The surface we are covering belongs to an Lrp/AsnC family transcriptional regulator from Microbacterium. It consists of a helix, the strands beside it and nearby loops, with hydrophobic side chains in the middle and arginines toward one end. Against it lies a two-helix minibinder of 65 residues.

Here is the target: MDDLILAALRDNSRASATAIARQLGLAPSTVTRRIEALNSEGTITRFTIETATRPLDARAIVEVYCRGNASVSELRKIVAELPHVSLAVTVAGAADAVMVVEGATSAQVSSTIETLRMSPCIERTRTSMVFQDLLT

And here is the starting binder: SELLKELDKLDIMWFYILSEELKAALAKAGSKKSKNKVYKEFEKIAKESDKIYDAIEEKILKLEQ

Here is the predicted structure of the unmutated complex.
């Protein structure tokens, strides 16, 4: 039941509890309670929008090379304190992690990258400017 | 290494310069054709700077052996 409600919200996050209930053959009060519970227990984290990237936004891909003893837990702490990070993942390959940093200004992006490299477990970074978005 | 740290600083500064110059060039471009030409030129610049960066990094790593 919850998975079907979540799927309906993924398809249309503006769907009402009444519309979802009609679609799924459920009582509207049941759907309302489940959505409220999913919010309160943290299964639904937030509702967001997806927009086209504006041409004046600054965006970079940052390859991160860690000192040999850095842990994923340490990287999570570092990333949690960084503004303007829209993706941060560990990877297989020469780099240890890849991040996407984006902001309204080039200064916001460069400042975040400077803060990242000041962390003691970061050995070096490599920054690639993002030109165009291929998915939007 | 101190040289690699300085290279990282230059990498970030280069990003800032290119990002600001691209923004200015796109603001001057009036058409989709002109904007695509700007992107093509900046992609070429970025590719050449990547080659320079890689060459410098390689030399630093060899010096630190």
């Amino acid at each position: 039941m919850d998975d079907l409600i979540l799927a309906a919200l993924r398809d249309n996050s503006r769907a009402s509890a009444t519309a979802i209930a009609r679609q799924l053959g459920l009582a509207p009060s049941t759907v309302t309670r489940r959505i409220e519970a999913l919010n309160s227990e943290g299964t639904i984290t937030r509702f967001t929008i997806e927009t086209a990237t504006r041409p004046l936004d600054a965006r970079a891909i940052v390859e991160v090379y860690c000192r040999g003893n850095a842990s994923v837990s340490e990287l999570r702490k570092i990333v949690a304190e960084l503004p303007h990070v829209s993706l941060a993942v560990t990877v297989a390959g020469a780099a240890d992690a890849v991040m996407v940093v984006e902001g309204a200004t080039s200064a916001q992006v460069s400042s975040t990258i400077e803060t990242l490299r000041m962390s003691p477990c970061i050995e070096r970074t490599r920054t690639s400017m993002v030109f165009q978005d291929l998915l939007t | 290494s101190e040289l690699l740290k300085e290279l990282d600083k230059l990498d970030i500064m280069w990003f800032y310069i290119l990002s600001e110059e691209l923004k200015a060039a796109l603001a001057k471009a009036g058409s989709k054709k002109s904007k695509n030409k700007v992107y093509k030129e900046f992609e070429k610049i970025a590719k050449e700077s990547d080659k320079i960066y890689d060459a410098i990094e390689e030399k630093i790593l060899k010096l630190e052996q």

Every structure and effect here is computed, so each verdict rests on prediction rather than experiment. All mutations are in the binder, and we compare each mutant with the parent sequence, the best design up to that point.

We begin with K5→R and F15→L, both in the first helix, which together are predicted to diminish binding sharply. In the parent, K5 hydrogen bonds with target R117, and F15 nestles among target R59, A60, V109, T127 and M129. The mutant cannot be placed reliably on the target, so we have no new contacts to read and cannot divide the blame.

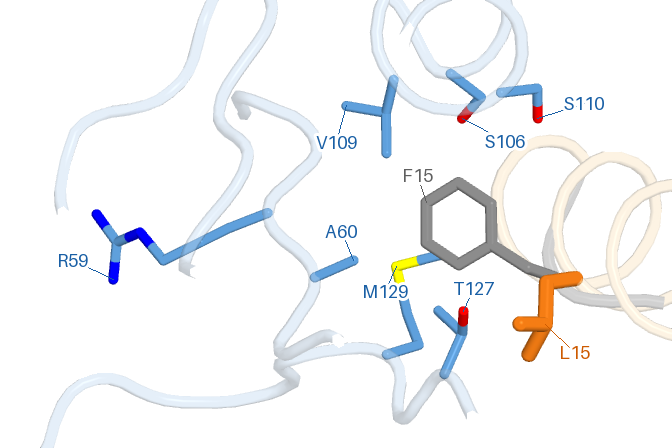
F15→L near target A60, V109, T127 and M129, with the old side chain gray, the new one orange and target residues blue. These views use one predicted model apiece and draw its polar contacts as dashes; some don't hold up in repeat predictions, and the text doesn't count them.

L61→K, late in the second helix, is predicted to boost binding. The leucine has no lasting contact, and the lysine lands near target R124, a like charge, which hardly explains a gain. The benefit may be indirect, since binder L4, D8 and Y53 all pick up interactions with that arginine. K61 joins the parent sequence.

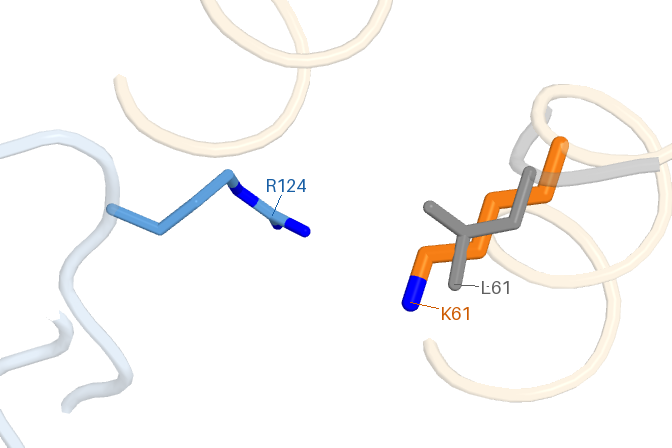
L61→K beside target R124.

With F15→Y, predicted binding stays about level. The ring keeps its neighbors and adds a hydrogen bond to the backbone of target R59, while binder I12 loses touch with target E114. The site seems to accept either aromatic ring, and we keep phenylalanine.

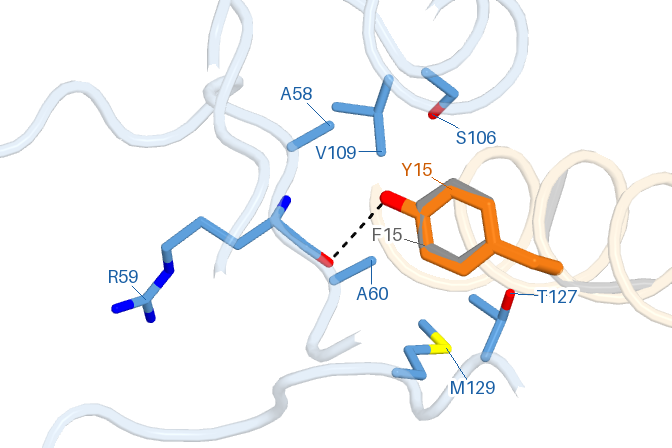
F15→Y among target R59, A60, V109, T127 and M129.

D11→T is predicted to diminish binding. The aspartate forms a salt bridge with target R126 and hydrogen bonds to the side chain and backbone of target T127. Threonine, uncharged and branched, holds none of these, which probably accounts for the loss. D11 stays.

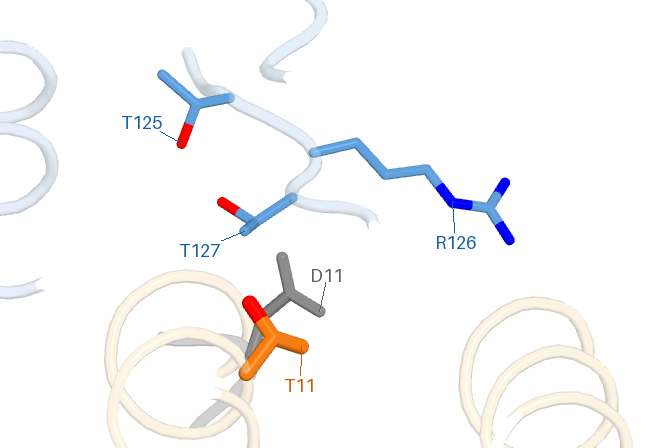
D11→T facing target T125, R126 and T127.

Combining L4→Y with F15→L is predicted to diminish binding greatly. Tyrosine rests against target R124 as leucine did, though binder D8 and Y53 lose their bonds to it. At position 15, leucine retains target A60 and M129 but no longer reaches R59, V109 or T127. An underfilled pocket is a plausible cause, and both mutants carrying L15 fare badly, but neither tests it alone.

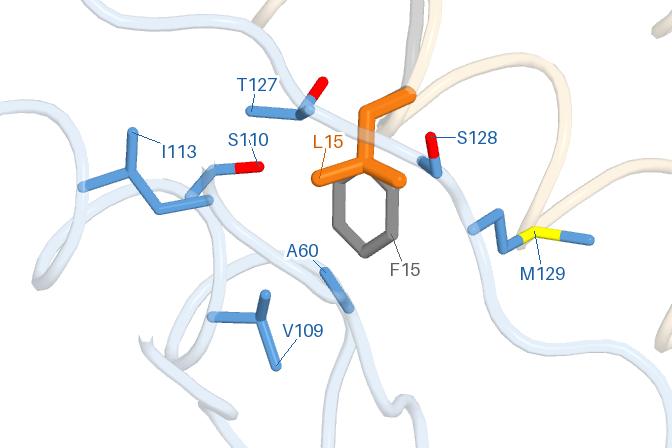
F15→L with target A60, V109, T127 and M129.

For E57→K, in the second helix, binding is predicted to diminish steeply. A salt bridge with target R124 becomes a meeting of positive charges, and binder L4 also slips off that arginine. Repulsion is a likely reason, and the parent stands.

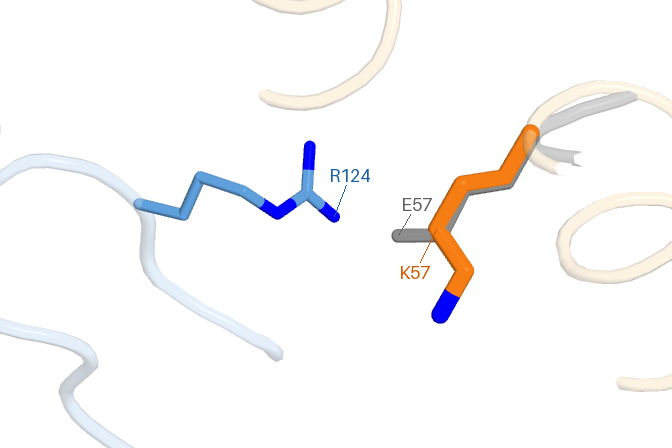
E57→K next to target R124.

Another charge reversal, K9→E, is predicted to diminish binding. The lysine only grazes target E114 and R117, and the glutamate only grazes R117. Such faint contacts do not explain the result, but we retain K9.

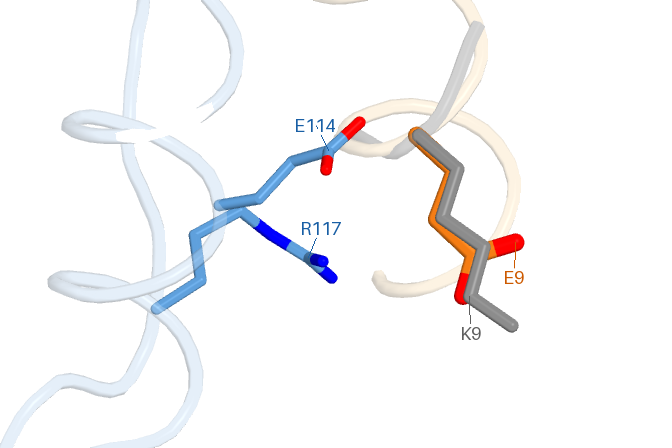
K9→E near target E114 and R117.

Next is D8→S, which is predicted to boost binding. The aspartate's salt bridge with target R124 goes, but serine fits against target R117, R124 and T125 and hydrogen bonds to the T125 backbone. Binder S1 and K5 also gain hydrogen bonds, to target E123 and R117 respectively. A smaller side chain may let this end of the helix settle closer. We carry S8 forward.

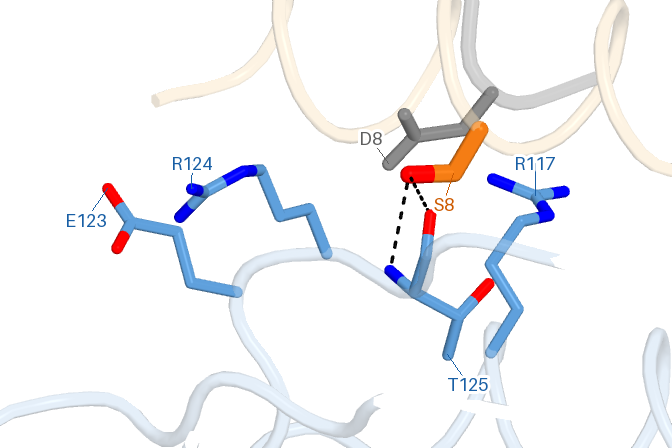
D8→S among target R117, R124 and T125.

Putting in E43→P is predicted to diminish binding. Both residues touch target F131, but binder Y39 now loses its contact with that ring. Proline lacks the backbone hydrogen a helix needs, so it may distort the second helix. We leave it behind.

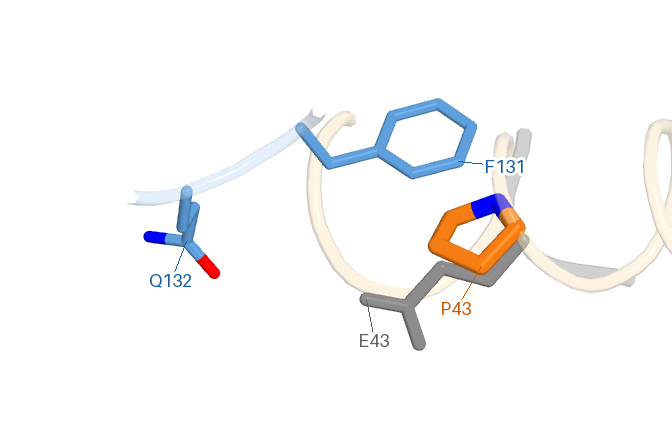
E43→P beside target F131 and Q132.

F15→E together with E43→N is predicted to diminish binding severely. Asparagine still touches target F131. Glutamate at 15 abandons target R59, A60, V109 and S110, lying instead along T127, S128 and M129 and hydrogen bonding to the M129 backbone. A charge is probably a poor substitute for a ring in this largely hydrophobic site, though this mutant cannot separate the two mutations.

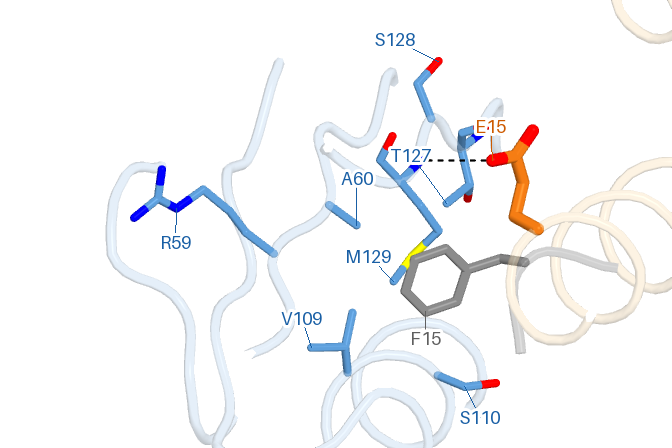
F15→E amid target A60, V109, T127, S128 and M129.

The pair L4→W and K5→Q is predicted to boost binding. Where leucine touched only target R124, tryptophan lies against both E123 and R124 and hydrogen bonds to E123. Glutamine removes a positive charge near target R67 and hydrogen bonds to target R117 and the backbone of I122 and E123. Either change could be responsible, and both enter the parent sequence.

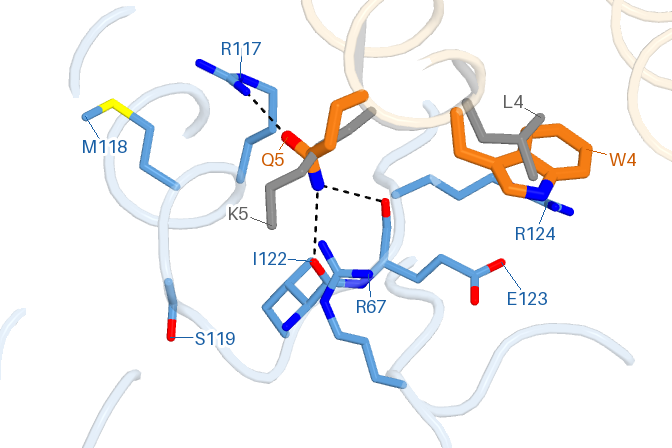
L4→W and K5→Q with target R67, R117, I122, E123 and R124.

E43→M leaves predicted binding essentially unchanged. Methionine leans on target F131 just as glutamate does, so a more hydrophobic side chain seems to add little here. E43 remains.

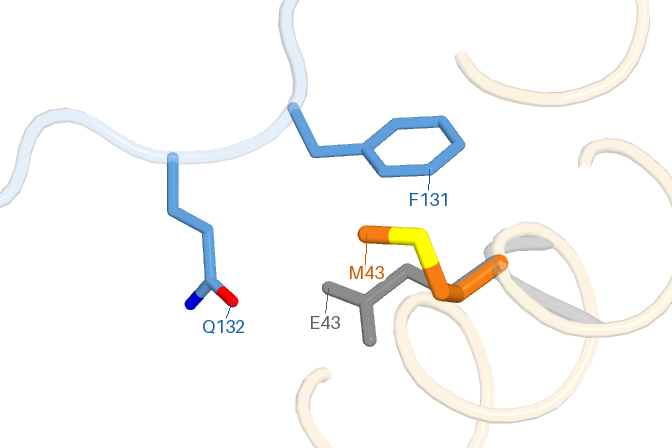
E43→M beside target F131 and Q132.

S8→Y is predicted to diminish binding by a wide margin. Tyrosine touches target R124 but gives up serine's contact with R117 and its hydrogen bond to the T125 backbone. Binder W4 also loses its hold on target E123 and R124. The ring probably crowds this corner, consistent with serine's advantage over the larger aspartate, so S8 stays.

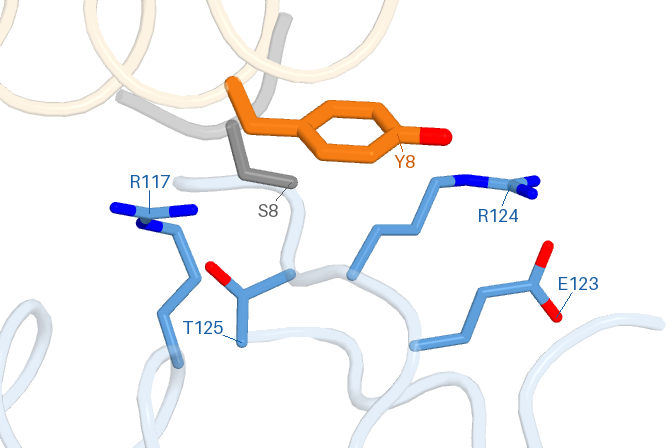
S8→Y among target R117, E123, R124 and T125.

On its own, E43→N makes little difference to predicted binding, and we do not adopt it. Asparagine keeps the contact with target F131, although binder A46 loses its own. The parent has changed since we paired this mutation with F15→E, but the result points to E15 as the main cause of that earlier loss.

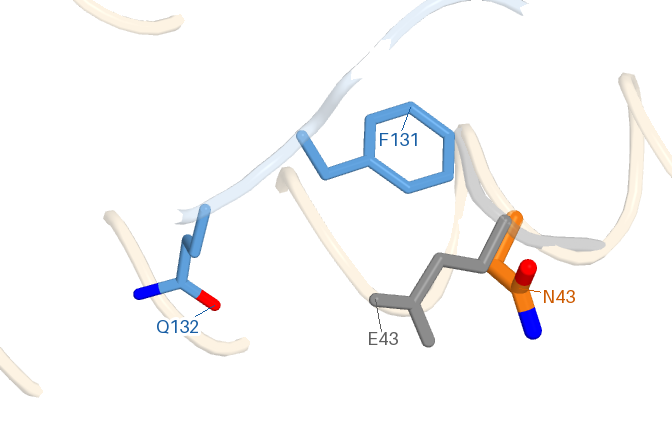
E43→N beside target F131 and Q132.

Making Q5→K and D11→E together is predicted to diminish binding. Lysine hydrogen bonds to the backbone of target R117, S119 and I122, but lacks glutamine's bond to E123. Glutamate keeps the hydrogen bond to the target T127 backbone and adds a salt bridge with R126. Meanwhile binder I12, F15 and L22 lose contact with target E114, S110 and M129, respectively. The helix may sit less snugly, but we cannot say which mutation is responsible, and we keep neither.

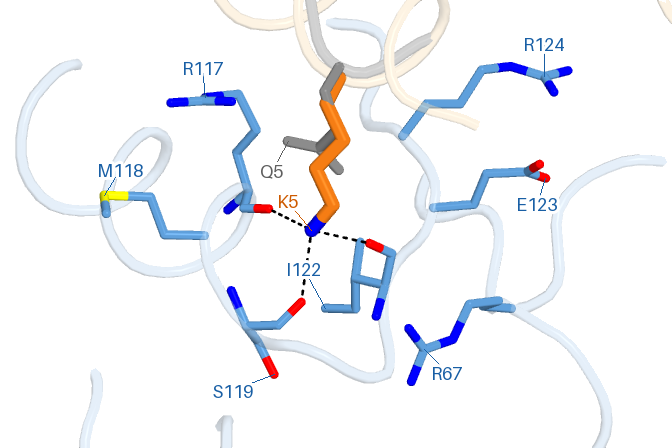
Q5→K near target R67, R117, S119, I122 and E123.

After L22→Y, predicted binding is much the same. Tyrosine preserves leucine's contacts with target M129 and F131 and adds a hydrogen bond to the F131 backbone. That bond brings no evident benefit, perhaps because water served as well, and L22 stays.

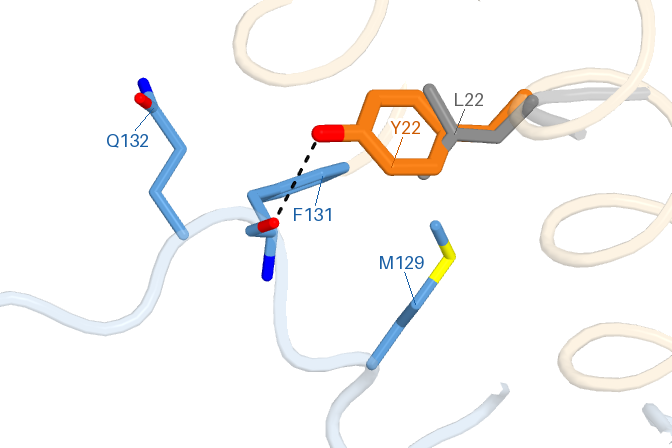
L22→Y against target M129 and F131.

E57→S also has no clear effect on predicted binding, so we keep the glutamate. The salt bridge with target R124 dwindles to a faint touch, while binder D50 gains a hydrogen bond with target R126. Although the parents differ, this suggests that lysine's penalty at 57 came more from its own charge or size than from the missing salt bridge.

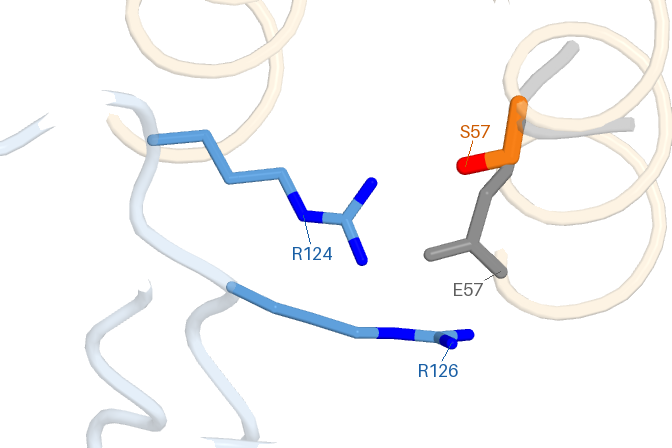
E57→S near target R124 and R126.

The best design, then, carries L4→W, K5→Q, D8→S and L61→K. Its interface is modelled with confidence, and it is predicted to bind far better than the starting binder.

Its sequence is: SELWQELSKLDIMWFYILSEELKAALAKAGSKKSKNKVYKEFEKIAKESDKIYDAIEEKIKKLEQ

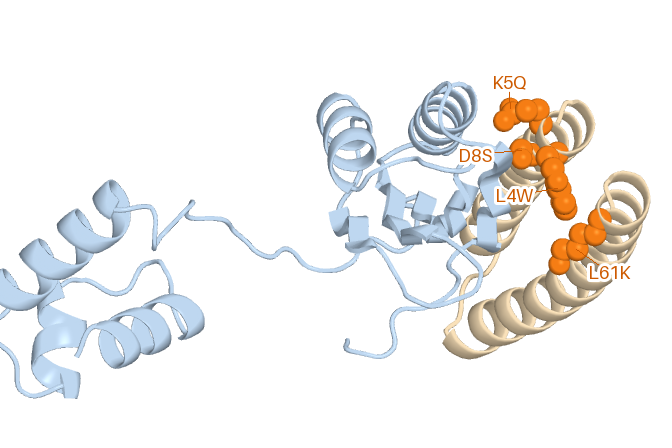
The final complex, with the target pale blue, the binder pale orange and side chains that differ from the start as orange spheres.

So what does this target want? At the center, the predictions favor an aromatic ring at binder position 15, phenylalanine or tyrosine, against target A60, V109, T127 and M129. Around it, binder I12 and Y16 cover the target helix, while L18, L22, Y39 and F42 cover target M129 and F131, though of these only position 22 was varied.

Along the target's strand, the predictions favor a small serine at binder position 8 and aspartate at 11, hydrogen bonding to the backbone of target T125 and T127. They also favor W4 and Q5 as a pair near target E123, and lysine at 9 and 61 for less clear reasons. Binder D50, D54 and E57 meet target R126 and R124, although the salt bridge from 57 appears dispensable. What the predictions argue against is bulk at binder position 8, threonine at 11, lysine at 57, proline at the otherwise tolerant 43 and, probably, a smaller or charged side chain at 15.